Researcher: The target is Protein mother of ft and tf 1, from Lamiales.

Target sequence: MGRVIGDVLDMFVSVAELAVQYDGKEISNGSDVKPSSAAQPPRLRIRGSANNFYTLVMVDPDAPSPSQPTLREWLHWLVIDIPGGGDASEGKEIMPYMGPQPPSGTHRYVFAAFRQNGIMEAVARRPVERSHFNTRRFASENEMAIPAAALFFHSHREQRRSL

Starting binder: QRLPTFEEGREVLKKTKELLKKLGVDATEDDIEKAFTSPAAKQDGNTLTFPIADASGKKIQFKLTFKKDGTFTLTKVDSGETYTSFVPGLLRQ

Predicted complex (target, then binder):
């Protein structure tokens, strides 16, 4: 299994902070989160300067499986124009939230926040499909190549019942 | 599978400010933060290249290089002049 630095992002300096809650519980970097707990969009706050706007991506680099990630990356969420200090719900949703539904294996779900060069209202080369998304290229094409913050969690297919 | 933390980032900003001063540029941490995420900044693996304006308004190119041992260097691109600093825990295994 690769690392998030390398698979999704290049090395960056974290100048902002992501605070992500699923079901009222704040997740830590590398936490395990059940698909059922992440079925709805998280409360996600970007702690950065109030004068800045941010773009948030959520991607799965391990789709459809970590051993053969032929759909890398799968775009789960894309939100632009999030004000610094604000929540993702205050932004404009470009790709609707899709919760984790890993068919096999343990997948990484990566949030990355990028500082915008002002309010955008739209994106260059708007994604129409979720598969084969390239976070680095998308950020570069929108003049936001360097992440301001990132956080990831793990998720795997839930057992339908206790055995 | 460690990601850079906000706390580490604040230390990198502080130390970069100190090194820039040695290189003749008196920038605030806010100036540096904006430079790190500027559309003029460029990543290449473990390096970050970014412009900062000097006192005359001339944009000077700098390069941060992060190493596995927790050190990083700041290089003034036009002269090659380089300083090294350390942030505990940065990119350690």
């Amino acid at each position: 299994m690769g690392r998030v630095i390398g698979d999704v992002l290049d090395m960056f300096v974290s100048v902002a902070e992501l605070a992500v809650q699923y079901d009222g519980k704040e997740i830590s970097n590398g936490s395990d989160v059940k698909p059922s707990s992440a079925a709805q969009p998280p409360r996600l706050r970007i702690r950065g300067s109030a004068n800045n706007f941010y773009t948030l991506v959520m991607v799965d680099p391990d789709a459809p499986s970590p051993s053969q990630p032929t759909l890398r990356e799968w775009l789960h969420w894309l939100v632009i124009d999030i004000p610094g200090g604000g929540d993702a719900s205050e932004g404009k949703e470009i790709m609707p939230y899709m919760g984790p539904q890993p068919p096999s294996g343990t997948h990484r779900y990566v949030f990355a926040a990028f500082r915008q060069n002002g309010i955008m209202e739209a994106v260059a080369r708007r994604p129409v499909e979720r598969s084969h998304f390239n976070t680095r290229r998308f950020a570069s094409e929108n003049e936001m190549a360097i992440p301001a913050a990132a956080l990831f969690f793990h998720s795997h297919r839930e057992q339908r019942r206790s055995l | 599978q460690r990601l850079p933390t906000f706390e580490e980032g604040r230390e990198v900003l502080k130390k970069t400010k100190e090194l820039l001063k040695k290189l003749g540029v008196d920038a605030t941490e806010d100036d540096i933060e904006k430079a790190f995420t500027s559309p003029a900044a460029k990543q290449d693996g473990n390096t970050l290249t970014f412009p900062i304006a000097d006192a005359s308004g001339k944009k000077i190119q700098f390069k941060l290089t992060f190493k596995k041992d927790g050190t990083f260097t700041l290089t003034k691109v036009d002269s090659g002049e380089t300083y090294t600093s350390f942030v505990p825990g940065l990119l350690r295994q």

Modeller: All structures and binding changes here are computed predictions, not measurements.

Researcher: The first trial makes R10Q and Q61E in the binder. Does predicted binding go up, down or stay flat?

Modeller: Up, and both changes are kept. In helix 1, Arg10 only grazes target Ser14, while Gln10 grazes Val15 too. Position 61, in strand 3, has no lasting target contact either way, and binder Leu48 loses touch with target Ile146. These contacts don't explain the gain, and neither change can be credited alone.

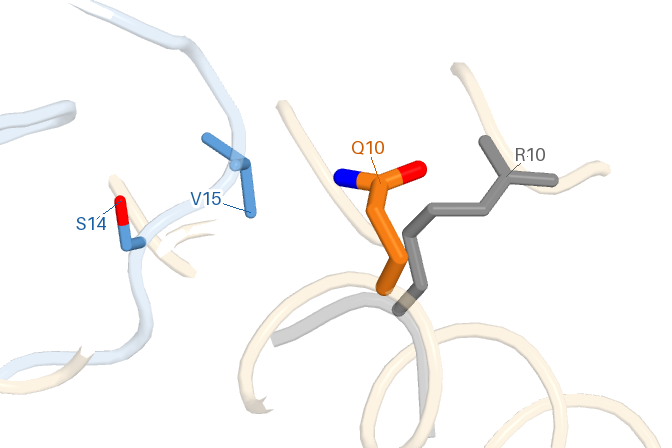
R10Q beside target Ser14 and Val15, with the old side chain gray, the new one orange and target residues blue. In every panel, a dashed line is a polar contact in that particular model; only those that persist from model to model count as bonds in the text.

Researcher: What would you expect L3Q with P4V to do to binding?

Modeller: Probably weaken it greatly. In the binder's opening loop, Leu3 lies against target Val4, Ile5, Ala150, Leu151 and Phe152. Gln3 keeps only Ile5 of these, turning to Met11 and Phe12 and hydrogen bonding to the target backbone. Val4 of the binder trades proline's contact with target Phe12 for Val13 and a backbone bond to Ser14. The new bonds may not repay the lost hydrophobic packing, though the two changes aren't separated.

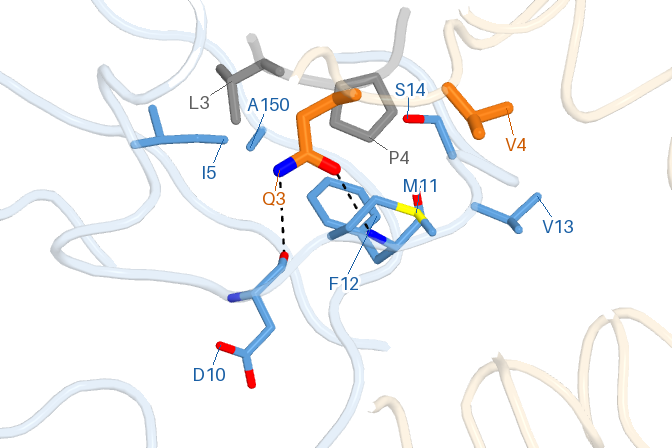
L3Q and P4V with target Ile5, Asp10 through Ser14, and Ala150.

Researcher: Would F6M bind any differently from the best design so far?

Modeller: Yes, more weakly, by prediction. Met6 in helix 1 touches the same target residues as Phe6: Val15, Ala16 and Glu17. Elsewhere, binder Lys34 and Gln43 lose hydrogen bonds to target Arg115 and Asp10, respectively. A flat, rigid ring may seat the helix better than a flexible chain.

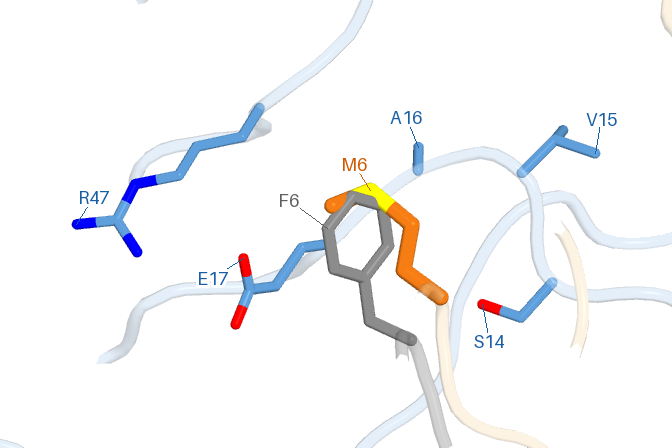
F6M with target Val15, Ala16 and Glu17.

Researcher: Up, down or flat for T37E?

Modeller: Sharply down, in the model. Thr37, in helix 2, hydrogen bonds to target Arg115 and rests against Ala148. Glu37 gains a salt bridge to Arg115 and touches Val15, but leaves Ala148, and binder Lys34 loses its backbone bond and packing with Arg115. Fit seems to matter more here than pairing charges.

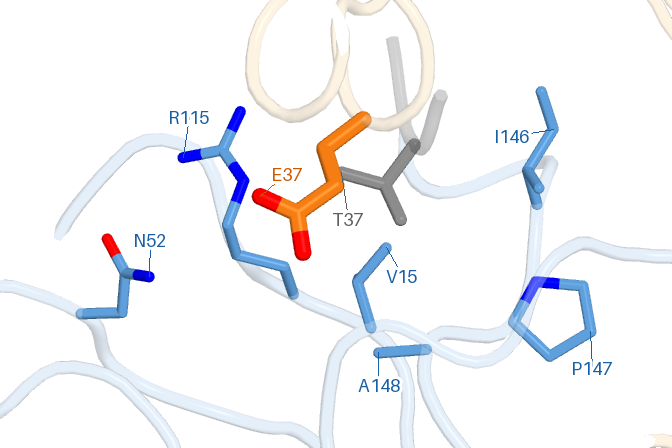
T37E with target Val15, Arg115 and Ala148.

Researcher: What effect, if any, do you expect from G9A?

Modeller: Probably much weaker binding. Gly9, in helix 1, just brushes target Val13 and Ser14. With alanine, no bound arrangement is predicted with confidence, so its contacts can't be described. The helix may pass too close to the target to admit even a methyl group.

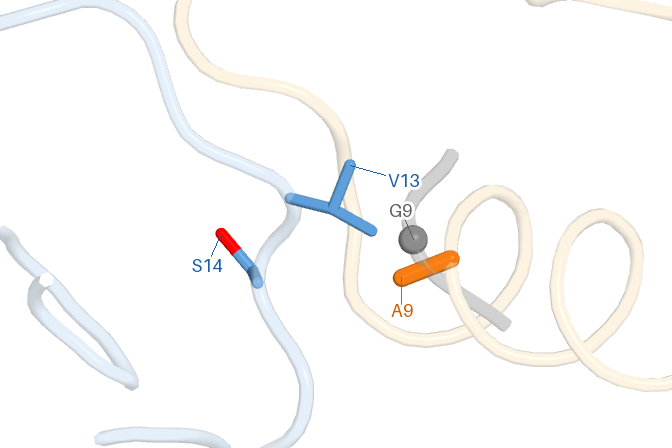
G9A beside target Val13 and Ser14.

Researcher: Does S38K make a difference to binding?

Modeller: Yes, it is predicted to be weaker. Ser38, in the loop after helix 2, lightly touches target Arg115 and Ile146, while Lys38 only skims Asn117 and Ala145. Binder Lys34 loses its backbone bond to Arg115, and binder Thr37 leaves target Ala148. A long, positive side chain may unsettle this neighbourhood.

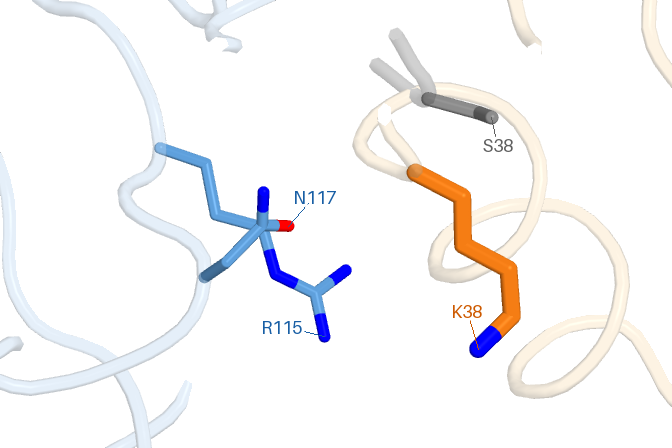
S38K near target Arg115 and Asn117.

Researcher: Which way does binding move with F6E and Q43I?

Modeller: Down, as modelled. Glu6 loses the ring's contact with target Val15 and brings a negative charge close to Glu17. In strand 1, Gln43 hydrogen bonds to the backbone of target Asp10 and Met11 and packs against Asp10 and Ile146; Ile43 retains only Ile146. Repulsion is a plausible cause, but either change could contribute.

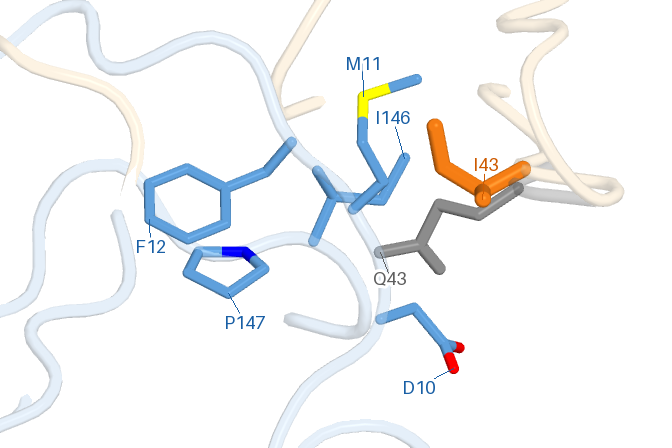
Q43I with target Asp10, Met11 and Ile146.

Researcher: What do you expect of T37S?

Modeller: It probably weakens binding. Ser37 still touches target Arg115, but loses threonine's hydrogen bond to it and the packing against Ala148. Binder Lys34 also lets go of Arg115. Since serine keeps the hydroxyl, I infer that threonine's methyl group helps fill the site and orient that hydroxyl.

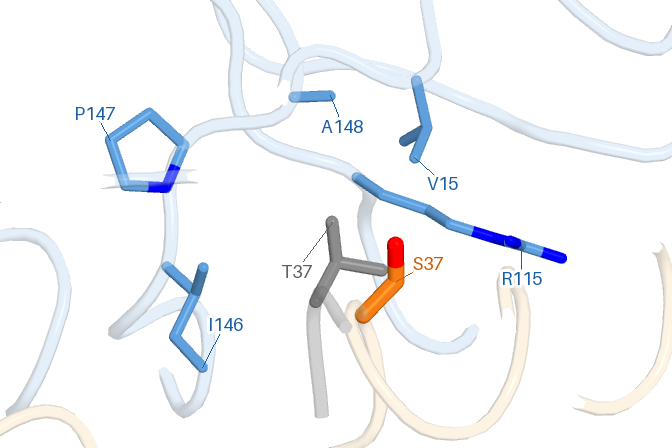
T37S with target Arg115 and Ala148.

Researcher: Would T37K differ from the best design so far?

Modeller: Yes, its computed binding is far weaker. Lys37 puts a positive charge against target Arg115, giving up threonine's hydrogen bond and Ala148 contact, and binder Lys34 again loses its hold. Repulsion may contribute, but glutamate also does badly, which points to the loss of threonine's compact fit.

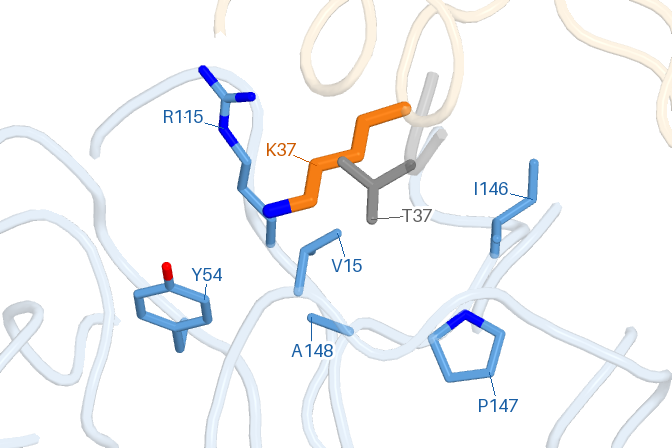
T37K with target Arg115 and Ala148.

Researcher: Is binding up, down or flat with G9R?

Modeller: Far down, by prediction. Arginine replaces the glycine next to target Val13 and Ser14 and, like alanine, yields no trustworthy placement of the binder. That a tiny side chain and a long one fare alike suggests there is no room for any.

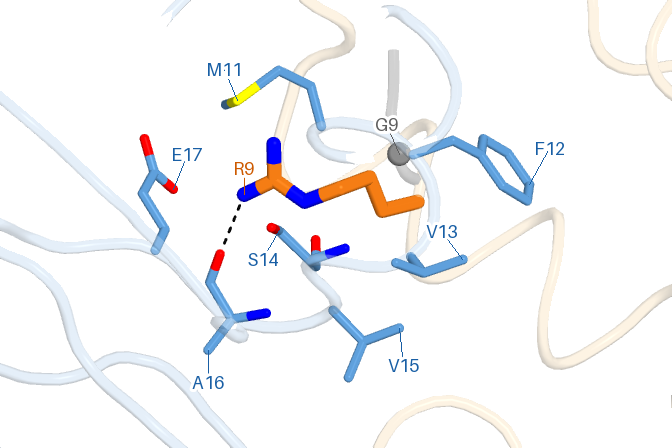
G9R with the target stretch from Met11 to Glu17.

Researcher: What would F6Y with P39S do to binding strength?

Modeller: Probably next to nothing, and neither is kept. Tyr6 covers target Val15, Ala16 and Glu17 as phenylalanine does, and Ser39, in a binder loop, keeps proline's contact with target Glu143. This fits a preference for an aromatic ring at position 6, although the two changes could offset each other.

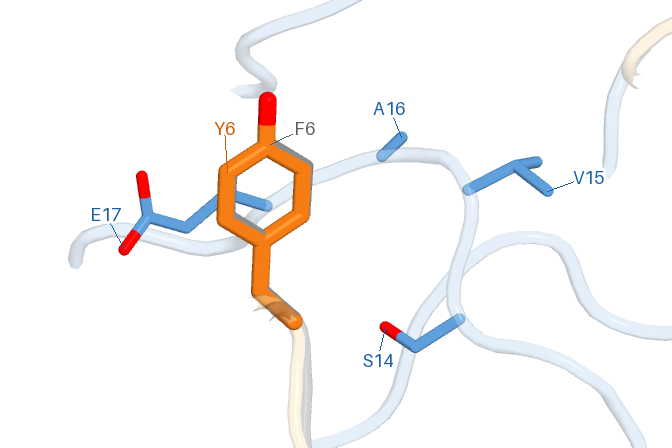
F6Y with target Val15, Ala16 and Glu17.

Researcher: Would Q43A bind any differently?

Modeller: Yes, more strongly in the prediction, so it joins the best design so far. Ala43 still touches target Asp10, but gives up glutamine's hydrogen bonds to the Asp10 and Met11 backbone and its contact with Ile146. Binder Leu48, in strand 2, now packs against that isoleucine. The smaller residue may let hydrophobic surfaces meet, while the lost bonds may have offered little over bonds to water.

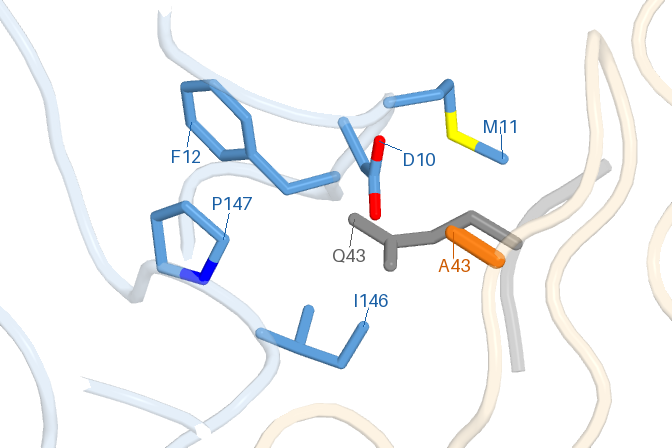
Q43A with target Asp10, Met11 and Ile146.

Researcher: Up, down or flat for F36S with L48A?

Modeller: Steeply down, as computed. Phe36 in helix 2 packs against target Val13, and Leu48 against target Ile146. Ser36 and Ala48 each merely graze Ile146, and new contacts elsewhere don't compensate. Removing this much hydrophobic bulk probably hollows the interface and may loosen the binder's core, though I can't divide the loss between them.

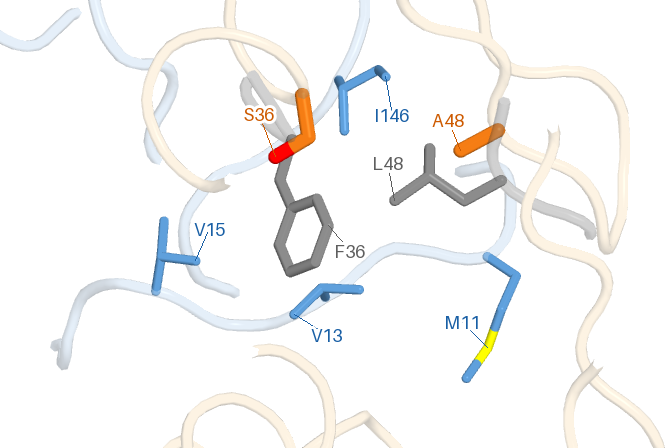
F36S and L48A with target Val13 and Ile146.

Researcher: What do you expect from E7R with F36H?

Modeller: Probably weaker binding. In helix 1, Arg7 removes the like-charge pairing of Glu7 with target Glu17, but forms no stable contact of its own. His36 still touches target Val13. A more polar ring may suit that valine less well, but this trial doesn't isolate the histidine.

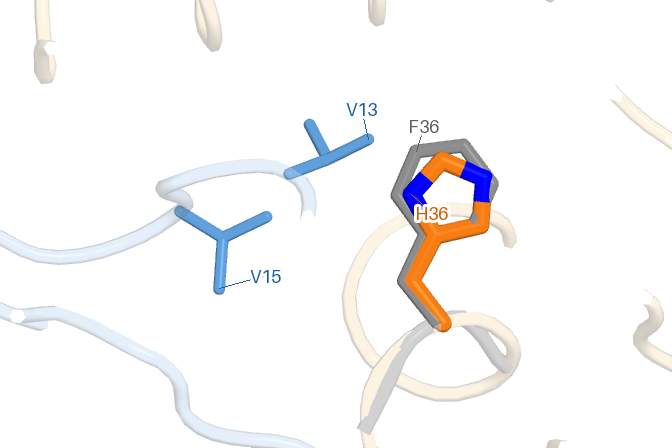
F36H with target Val13 and Val15.

Researcher: Do N46V and F66V together alter binding?

Modeller: Yes, the model has it weaker, with the binder shifted on the target. Loop residue Asn46 grazes target Met11, and Val46 makes no lasting contact. In strand 3, Phe66 packs against target Met11 and Val13, whereas Val66 only brushes Ile146. Binder Ala43 and Leu48 lose their contacts too. Valine may be too short to replace the ring, though both changes could play a part.

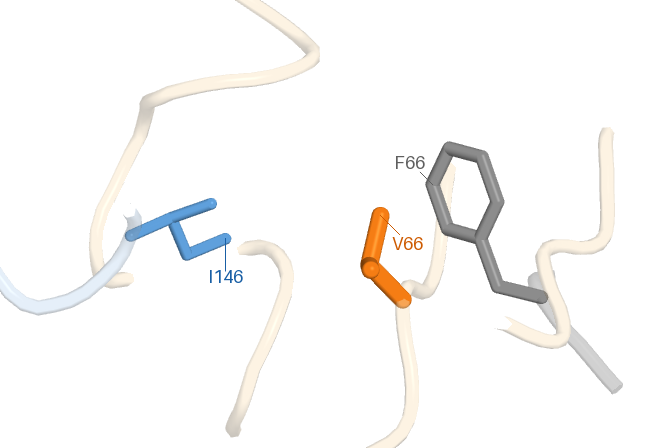
F66V near target Ile146, with the old binder overlaid on the new pose.

Researcher: Which way does K34F with Q93N move binding?

Modeller: It is predicted to stay about flat, so neither is kept. Phe34, in helix 2, retains lysine's packing and backbone hydrogen bond with target Arg115. Position 93, at the binder's tail, makes no lasting contact with either side chain. A bond made through the backbone plausibly survives a very different side chain.

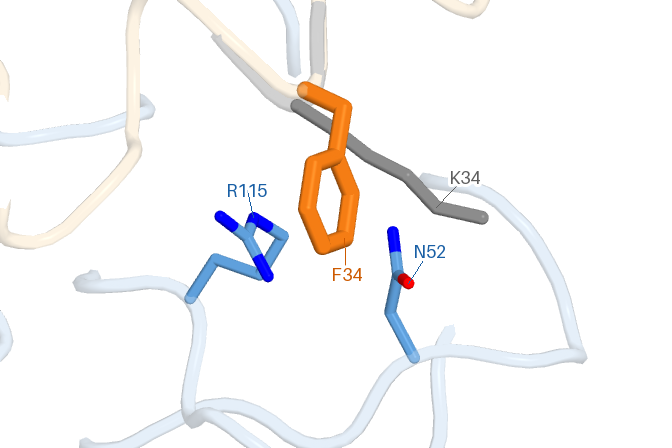
K34F with target Asn52 and Arg115.

Researcher: What would you expect P4M to do?

Modeller: Probably strengthen binding, and it is carried forward. Pro4 rests on target Phe12, while Met4 packs against Val13 and makes a backbone hydrogen bond to Ser14. Binder Leu3 takes up Phe12, leaving target Val4, Asn29 and Leu151, and binder Glu33 gains a hydrogen bond to target Asn52. Replacing proline frees a backbone NH and may let the loop settle. Valine makes the same contacts as methionine in the much poorer variant with L3Q, so the benefit may depend on Leu3 or on methionine itself.

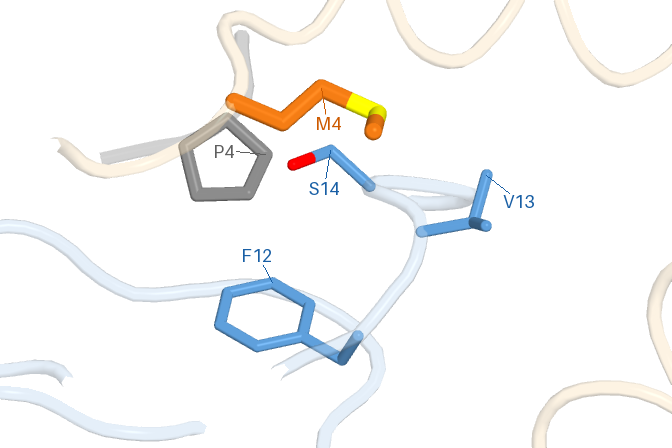
P4M with target Phe12, Val13 and Ser14.

Researcher: Would V12I with T37S differ from the best design so far?

Modeller: Yes, it is expected to bind far more weakly. Ile12, in helix 1, touches target Val13 as valine does. Ser37 keeps the hydrogen bond to target Arg115 this time but again loses Ala148, and binder Glu33 loses its bond to target Asn52. T37S alone is unfavorable in an earlier design; the larger isoleucine may add crowding, but its share is unknown.

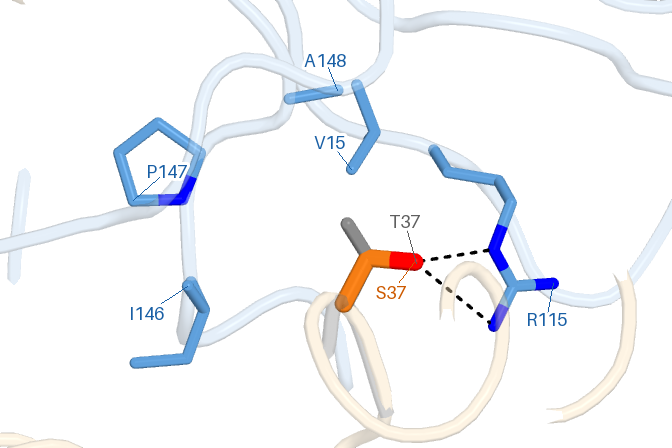
T37S with target Val15, Arg115 and Ala148.

Researcher: Which design is best overall?

Modeller: The one carrying P4M, R10Q, Q43A and Q61E. It is predicted to bind far better than the start, with a confidently modelled interface.

Final binder: QRLMTFEEGQEVLKKTKELLKKLGVDATEDDIEKAFTSPAAKADGNTLTFPIADASGKKIEFKLTFKKDGTFTLTKVDSGETYTSFVPGLLRQ

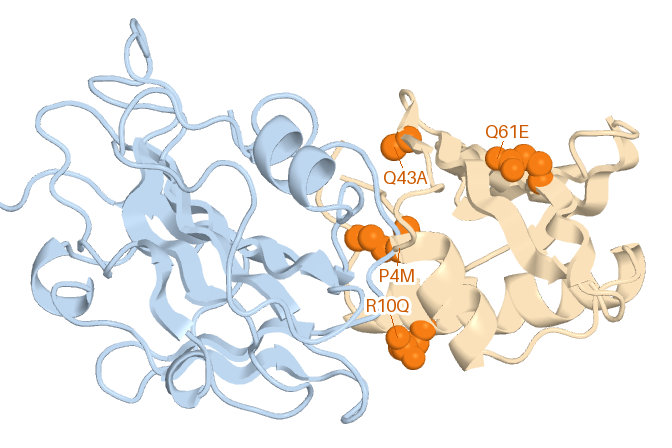
The whole final complex, with the target pale blue, the binder pale orange and side chains that differ from the start as orange spheres.

Researcher: What does this target want from a binder?

Modeller: The predictions favor close hydrophobic packing along the target's Met11 to Ala16 stretch. Binder Met4, Val12, Phe36 and Phe66 gather around target Val13, with Met4 also bonding through its backbone to Ser14. Binder Leu3 covers target Ile5, Phe12, Ala150 and Phe152, and binder Leu48 meets target Ile146. The evidence for bulky, nonpolar side chains at 3, 36, 48 and 66 comes from paired changes, so it is less certain for each alone.

They also favor an aromatic ring at binder position 6, glycine at 9 and a small alanine at 43. At 37, threonine does best, offering a hydroxyl to target Arg115 and packing against Ala148. Position 34 binds that arginine through its backbone and appears more tolerant.

They argue against adding a side chain at 9, making position 37 smaller or charged, placing lysine at 38, and trading hydrophobic packing for polar contacts. A new salt bridge or hydrogen bond is no guarantee of stronger predicted binding when the surrounding fit suffers.